Scientist: What surface does this nanobody cover on its target, a bacterial CoA-binding domain-containing protein?

Target: MAEKKGEILVSDRQIKKVLEQAKTIAVVGLSPKPERDSHDVSRYMQQNGYVIIPVRPAQKEILGEKAYKTLDLVPGPVDIVNVFRKSEDVIHHVDEAIAVGCKVFWMQLGIENREAAERLTDHGIDVIMNRCIKVDHASYFKKNILI

Starting nanobody: DVQLVESGGGLVQAGGSLRVSCAASGRTLSDYTVGWFRQAPGKEREFVAAIRWFEGSTYYADSVKGRFTISRDSAKNTVYLQMNSLKPEDTAVYYCAAGEDDYDDDVPDESEYDYWGQGTQVTVSS

A model of the two together, with the target as the first chain:
Amino acid sequence: MAEKKGEILVSDRQIKKVLEQAKTIAVVGLSPKPERDSHDVSRYMQQNGYVIIPVRPAQKEILGEKAYKTLDLVPGPVDIVNVFRKSEDVIHHVDEAIAVGCKVFWMQLGIENREAAERLTDHGIDVIMNRCIKVDHASYFKKNILI
Amino acid sequence: DVQLVESGGGLVQAGGSLRVSCAASGRTLSDYTVGWFRQAPGKEREFVAAIRWFEGSTYYADSVKGRFTISRDSAKNTVYLQMNSLKPEDTAVYYCAAGEDDYDDDVPDESEYDYWGQGTQVTVSS
């Protein structure tokens, strides 16, 4: 069966829908150190009901979850692959993400890779770039209502 | 997985030169920073030099700047440490290590190097 092309998602409506539908997040580059952004962001998502699957080569466990050495070893599929890698390094995870299977490949704030995005969308995977998953989640679901 | 094997250690006279090598097997080093550390008898292990594999930026401890040069050969999946103007205080076991940076960091802390070689002895005689 031919796969439909994925899209680069840019609107709040699209991204909010991703977060509403997702349950599992594989986090590539998740640090075991609490002071790192990747740890803080993932802890926030875990505290808000998402299943976090850490990917970090030398770690056995992060945030109380079994850590996997590489993304393709994660028992898939997952809903989101959230990547905390430098933009120039993202491309090395594309084939792994395709192999494990994901609906959305989410490059964290400050991370963009157009070559990776093209390959992912050609394989039917939606892509988010240069956005913080914690900030987006908080803005959509934790906003104060002005009366 | 990455396996690291150091080679090229040996005995050299003060003022001499030596090149140590770190060959990686398994996965490529393209997502890693490769560092050299050294440990003299009775001392703590210390950072010597590092290179970001894909981008190529290099970093050196102050004690070796101007004397040591780190480089890489992508075709051989190998990192080199060229050590010139060697001193007796450079005597140590030299360890190669590879680790992932955090995405907003240039060089991993020693605790963040995931893979370590077995070490190669460098001895500088006076």

Colleague: Mostly loops, rich in positive charge from target K33, R36, R56, R85 and K86, with acidic D37 and D89 on nearby helices. The binder's very acidic CDR3 loop lies across it. Numbering is sequential along each chain, not by an antibody scheme. The structures, and every verdict on binding, are computed rather than measured. Each round builds on the best design so far, the reference.

Scientist: Does the D101E/D105E variant outperform the starting design?

Colleague: Yes, it is predicted to, and it becomes the reference. Both CDR3 acids lengthen by one carbon. Position 101 loses a backbone hydrogen bond to target R85 and sits near the like-charged target D89. Position 105 stops packing against target R36 but keeps their salt bridge and its backbone bond to target K86. These contacts don't explain the gain, and neither change can be credited alone.

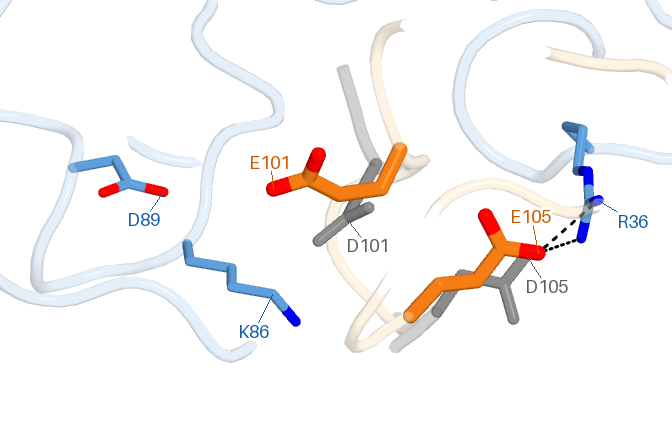
D101E/D105E near target R36, K86 and D89, with old side chains gray, new ones orange and target residues blue. In every panel, a dashed line is a polar contact in that particular model; some don't hold up in repeat predictions, and the text doesn't count them.

Scientist: Could R52Y give the binder a tighter hold?

Colleague: No, the predicted hold is far looser. This CDR2 arginine rests against target K86 and forms salt bridges with target E88 and D89. The variant has no reliable pose, but a neutral tyrosine cannot pair charges with those acids, which may explain the drop.

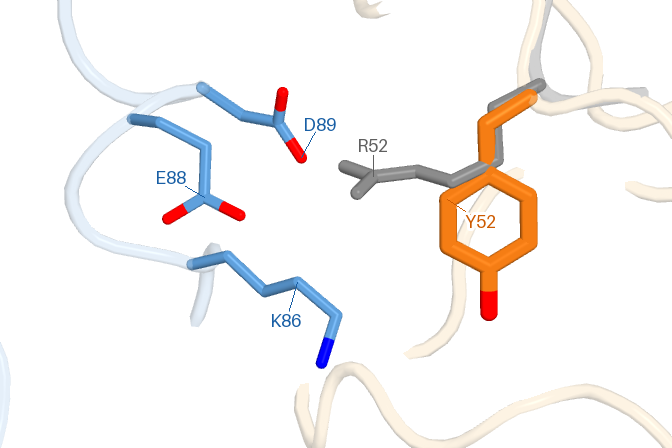
R52Y laid onto the earlier pose, beside target K86, E88 and D89.

Scientist: Does Y103R/S111D lose affinity?

Colleague: No, predicted affinity is preserved, and a tie leaves the reference in place. In CDR3, arginine 103 keeps the tyrosine's contacts with target F84, R85 and K86. It gives up target I111 for a salt bridge to target D37 and a hydrogen bond to the backbone of target L109. Position 111 trades its hydrogen bond with target K33 for a salt bridge, while binder D102 loses its bridge to target R56. Gains and losses may cancel.

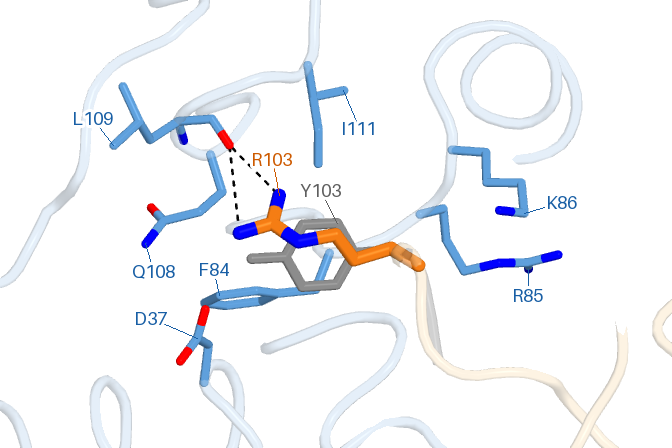
Y103R among target D37, F84, R85, K86, L109 and I111.

Scientist: Tell me if R27Y/S111F compromises binding.

Colleague: Yes, modelled binding is compromised. Binder R27 in CDR1 only grazes target P57, K69 and T70, while binder S111 hydrogen-bonds to target K33. Phenylalanine is bulkier and lacks serine's hydroxyl, a possible cause, but the variant can't be placed with confidence and both changes arrive together.

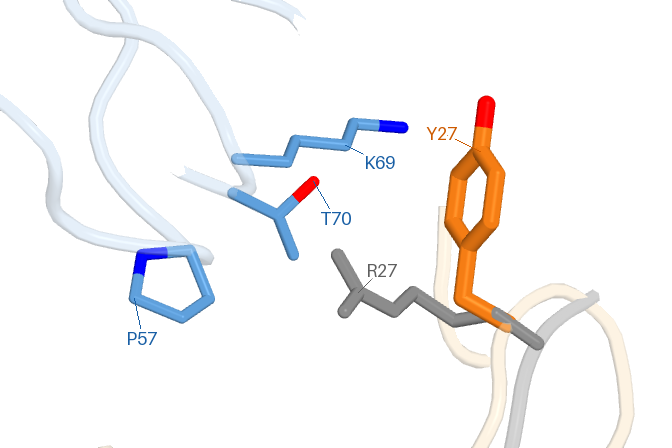
R27Y laid onto the earlier pose, near target P57, K69 and T70.

Scientist: Any binding benefit from E112D?

Colleague: No predicted benefit, and no harm. The shorter CDR3 acid stops packing against target K33 yet still forms salt bridges with it and target R36, suggesting that charge matters more than length here. The reference keeps E112.

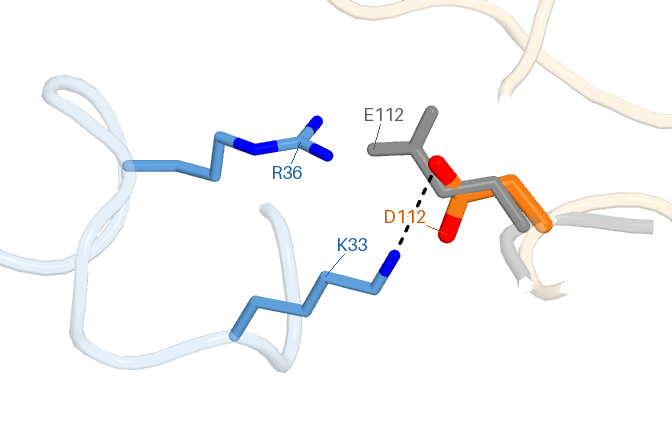
E112D beside target K33 and R36.

Scientist: Does R27Y/Y115F outperform the reference?

Colleague: No, they are predicted to perform alike, so neither change stays. Tyrosine 27 settles against target K69, and phenylalanine 115 in CDR3 touches target A58 as the tyrosine did. Since R27Y is tolerated here, S111F looks the likelier culprit in the earlier pair.

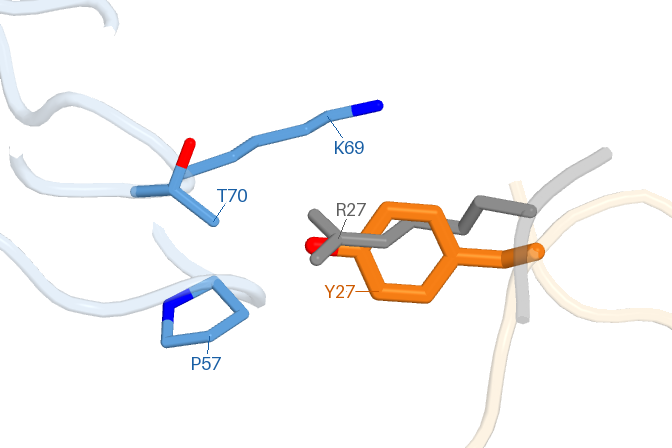
R27Y beside target P57, K69 and T70.

Scientist: Could Y103G tighten the hold?

Colleague: No, the computed hold is looser. The tyrosine lies against target F84, R85 and I111, and glycine has no side chain to fill that space. No dependable pose emerges, but with arginine tolerated in an earlier pair, the site seems to need a sizeable side chain, not necessarily a ring.

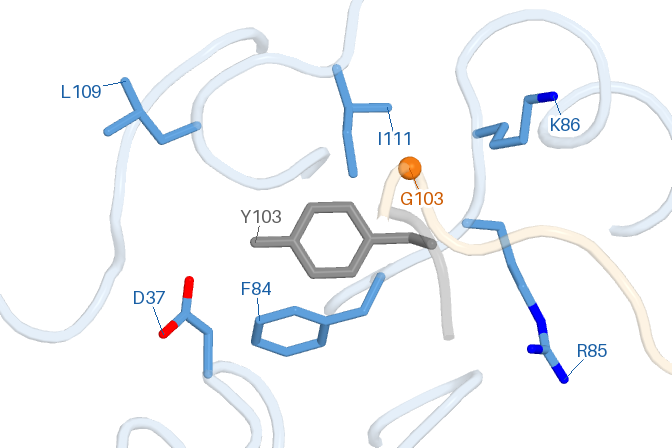
Y103G among target F84, R85, K86 and I111.

Scientist: Does the E112T variant lose affinity?

Colleague: Yes, a loss is predicted, and its pose is uncertain. Short, neutral threonine cannot reproduce the glutamate's salt bridges to target K33 and R36. Aspartate keeps both at no apparent cost, so the missing charge is the probable cause.

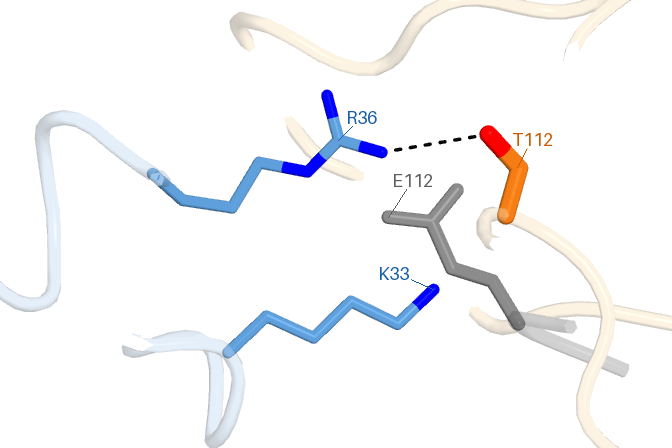
E112T with target K33 and R36.

Scientist: Tell me whether E55Y compromises binding.

Colleague: It doesn't; it strengthens predicted binding and joins the reference. The CDR2 glutamate sits close to another acid, target E88. Tyrosine removes that likely repulsion, hydrogen-bonds to target R85 and H93, and rests against target R85, D89 and H92. The pose also shifts, bringing binder T28, S30 and D31 onto target A58, P57 and R56, while binder R52 loses its bridge to target E88. The gain may therefore reach beyond one side chain.

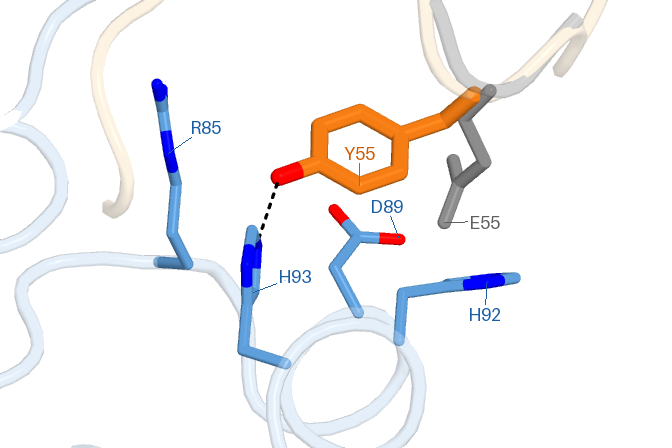
E55Y with the old binder laid onto the new pose, beside target R85, D89, H92 and H93.

Scientist: Is there any benefit from D104E?

Colleague: Yes, a predicted benefit, and it is carried forward. Either acid at this CDR3 position sits near the like-charged target D37, so the local contact explains little. Elsewhere, binder Y103 regains its backbone hydrogen bond to target K86, and binder E112 its salt bridge to target R36. The extra carbon may let the loop settle better.

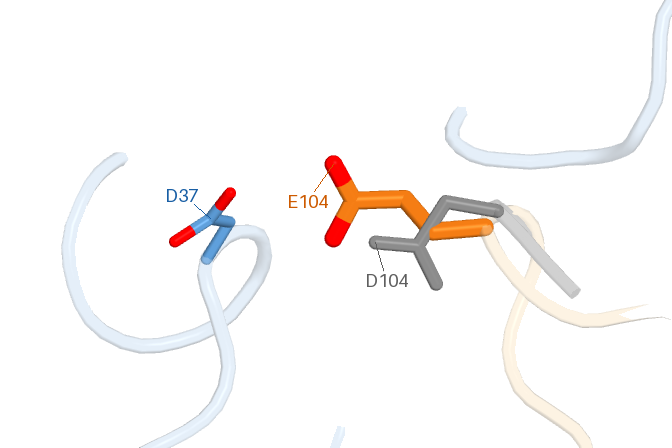
D104E beside target D37.

Scientist: Does D31E outperform that reference?

Colleague: No, it is predicted to underperform by a wide margin. The CDR1 aspartate fits against target R56, P57 and A58, with a salt bridge to the arginine and a hydrogen bond to the alanine's backbone. Glutamate keeps only the proline contact and pairs with target R85 instead, while binder T28 and S30 lose packing. This spot apparently needs the shorter reach.

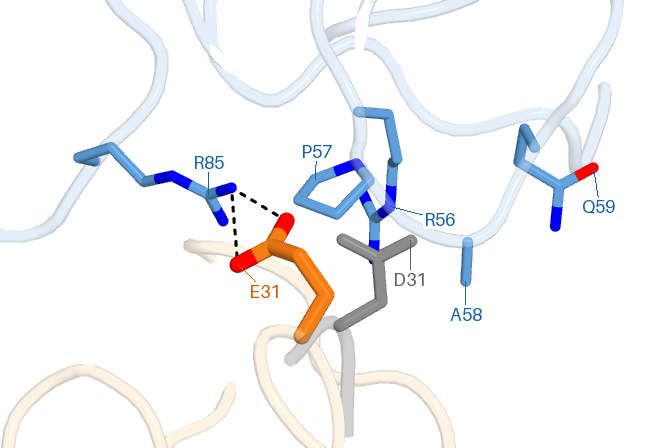
D31E among target R56, P57, A58, Q59 and R85.

Scientist: Could D114N give a firmer hold?

Colleague: No, a looser one is expected. The CDR3 aspartate forms a salt bridge with target K33, whereas asparagine, similar in shape but neutral, finds no lasting contact. Binder E100 also loses contacts with target S31 and K33. The charge probably helps anchor this part of the loop.

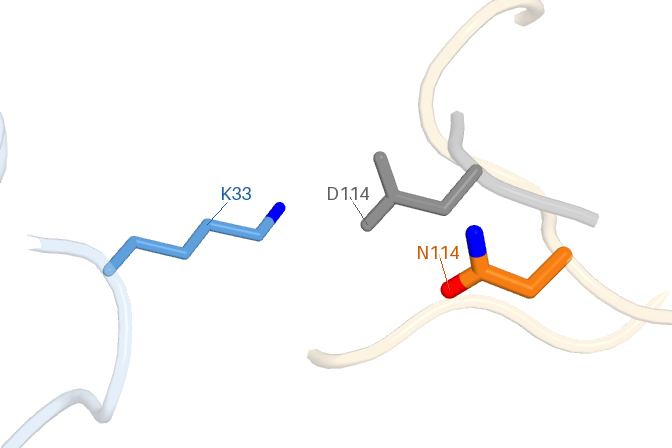
D114N beside target K33.

Scientist: Does E100P cost affinity?

Colleague: Yes, the predicted loss is large. This CDR3 glutamate hydrogen-bonds to target S31, lies against target K33 and R56, and pairs with target R36. Proline removes the charge and constrains the backbone. Either could matter, and there is no trustworthy pose to examine.

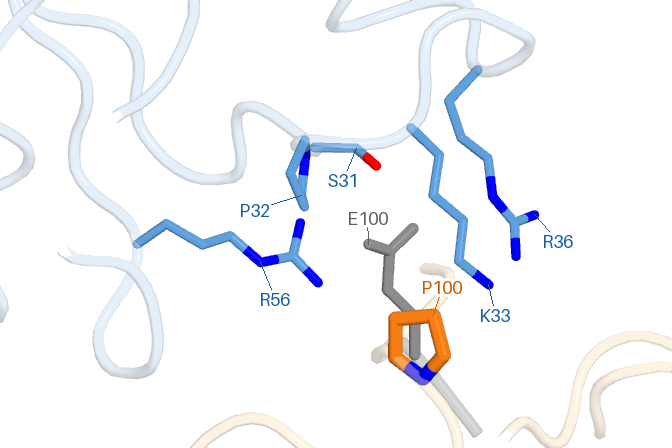
E100P laid onto the earlier pose, near target S31, K33, R36 and R56.

Scientist: Tell me if D102Y compromises binding.

Colleague: Yes, predicted binding suffers. Both side chains at this CDR3 position lean on target R36, but only aspartate forms a salt bridge with it. The tyrosine's new hydrogen bond to the backbone of target D37 apparently doesn't compensate.

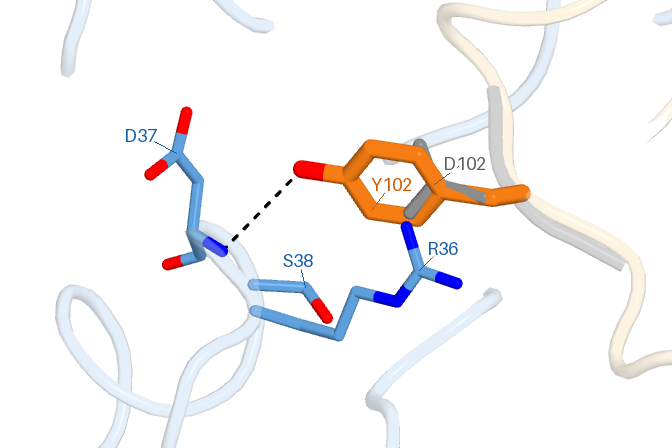
D102Y beside target R36, D37 and S38.

Scientist: Any binding benefit from R27H?

Colleague: Neither benefit nor harm is predicted, so R27 stays. The arginine now just brushes target A58 and Q59, and histidine makes no consistent contact. That fits a peripheral position with little to lose.

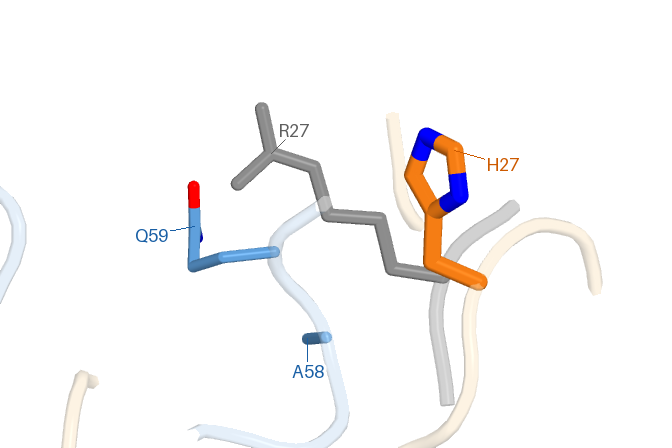
R27H near target A58 and Q59.

Scientist: Does the S30D variant outperform the reference?

Colleague: Yes, in the predictions it does, and it takes over. Serine and aspartate at this CDR1 position both sit against target P57, so the contacts don't account for it. Longer-range attraction to the target's basic residues is one possibility.

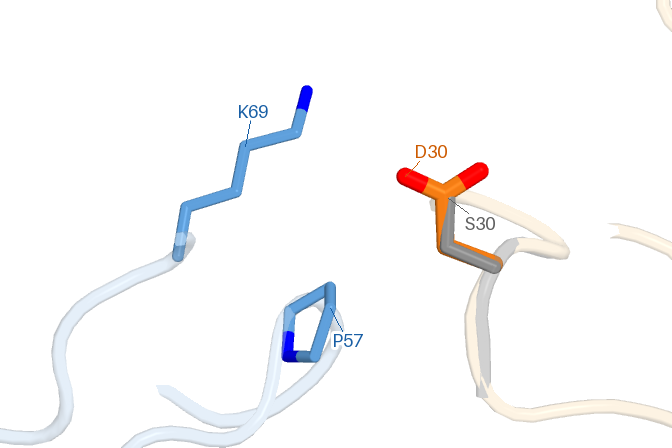
S30D near target P57 and K69.

Scientist: Could Y55G/E101L give a tighter hold?

Colleague: No, the modelled hold is much looser. Glycine 55 loses all the tyrosine's contacts with target R85, D89, H92 and H93. Leucine 101 removes a like charge near target D89 and touches target K86, and its backbone bond moves from target R56 to R85. The pose shifts, pulling binder T28 and D30 off target P57. Losing the tyrosine plausibly hurts, but this round can't separate the two changes.

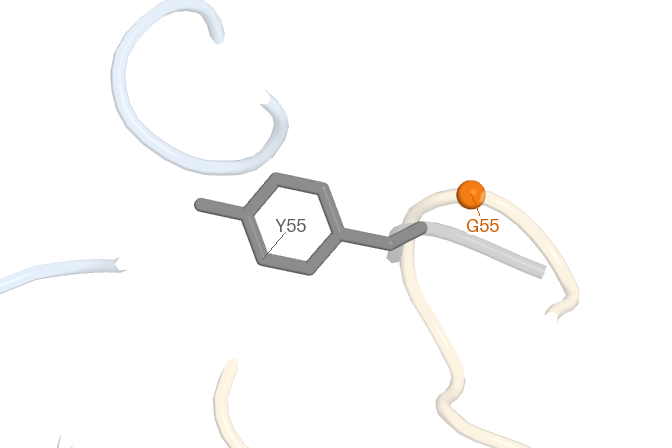
Y55G with the old binder laid onto the new pose and no target residue close enough to draw.

Scientist: Which design comes out best?

Colleague: The one carrying S30D/E55Y/D101E/D104E/D105E. It is predicted to bind far better than the start, with moderate confidence in the interface.

Final nanobody: DVQLVESGGGLVQAGGSLRVSCAASGRTLDDYTVGWFRQAPGKEREFVAAIRWFYGSTYYADSVKGRFTISRDSAKNTVYLQMNSLKPEDTAVYYCAAGEEDYEEDVPDESEYDYWGQGTQVTVSS

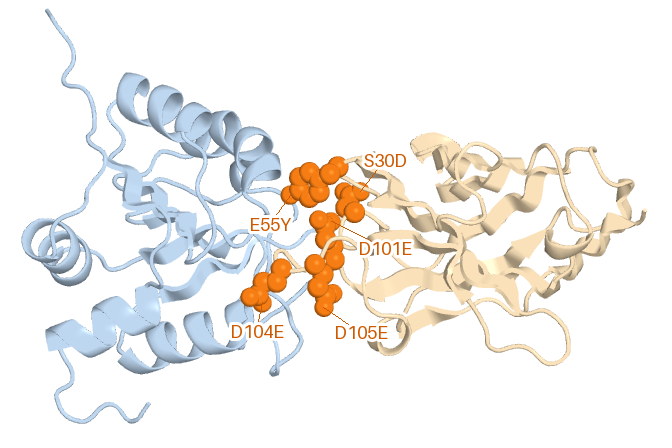
The final complex, with the target pale blue, the binder pale orange and side chains that differ from the start as orange spheres.

Scientist: So what does this target want from a binder?

Colleague: The predictions favor acids facing its basic loops: binder E100, D102, D114 and either acid at 112, set against target K33, R36 and R56. Length matters in places, with aspartate preferred at binder 31 and glutamate at 104, and at 101 and 105 as a pair. Aspartate is also favored at binder 30, for unclear reasons.

Around target D89 and the nearby histidines, they favor arginine at binder 52 for charge pairing and tyrosine at binder 55 for packing and hydrogen bonds. Binder 103 needs enough bulk to cover target F84 and R85, whereas binder 27 appears permissive.

They argue against neutralizing the salt-bridging residues, lengthening binder D31, putting proline at 100, cutting the contact tyrosines down to glycine and, less certainly, placing a bulky hydrophobic residue at binder 111.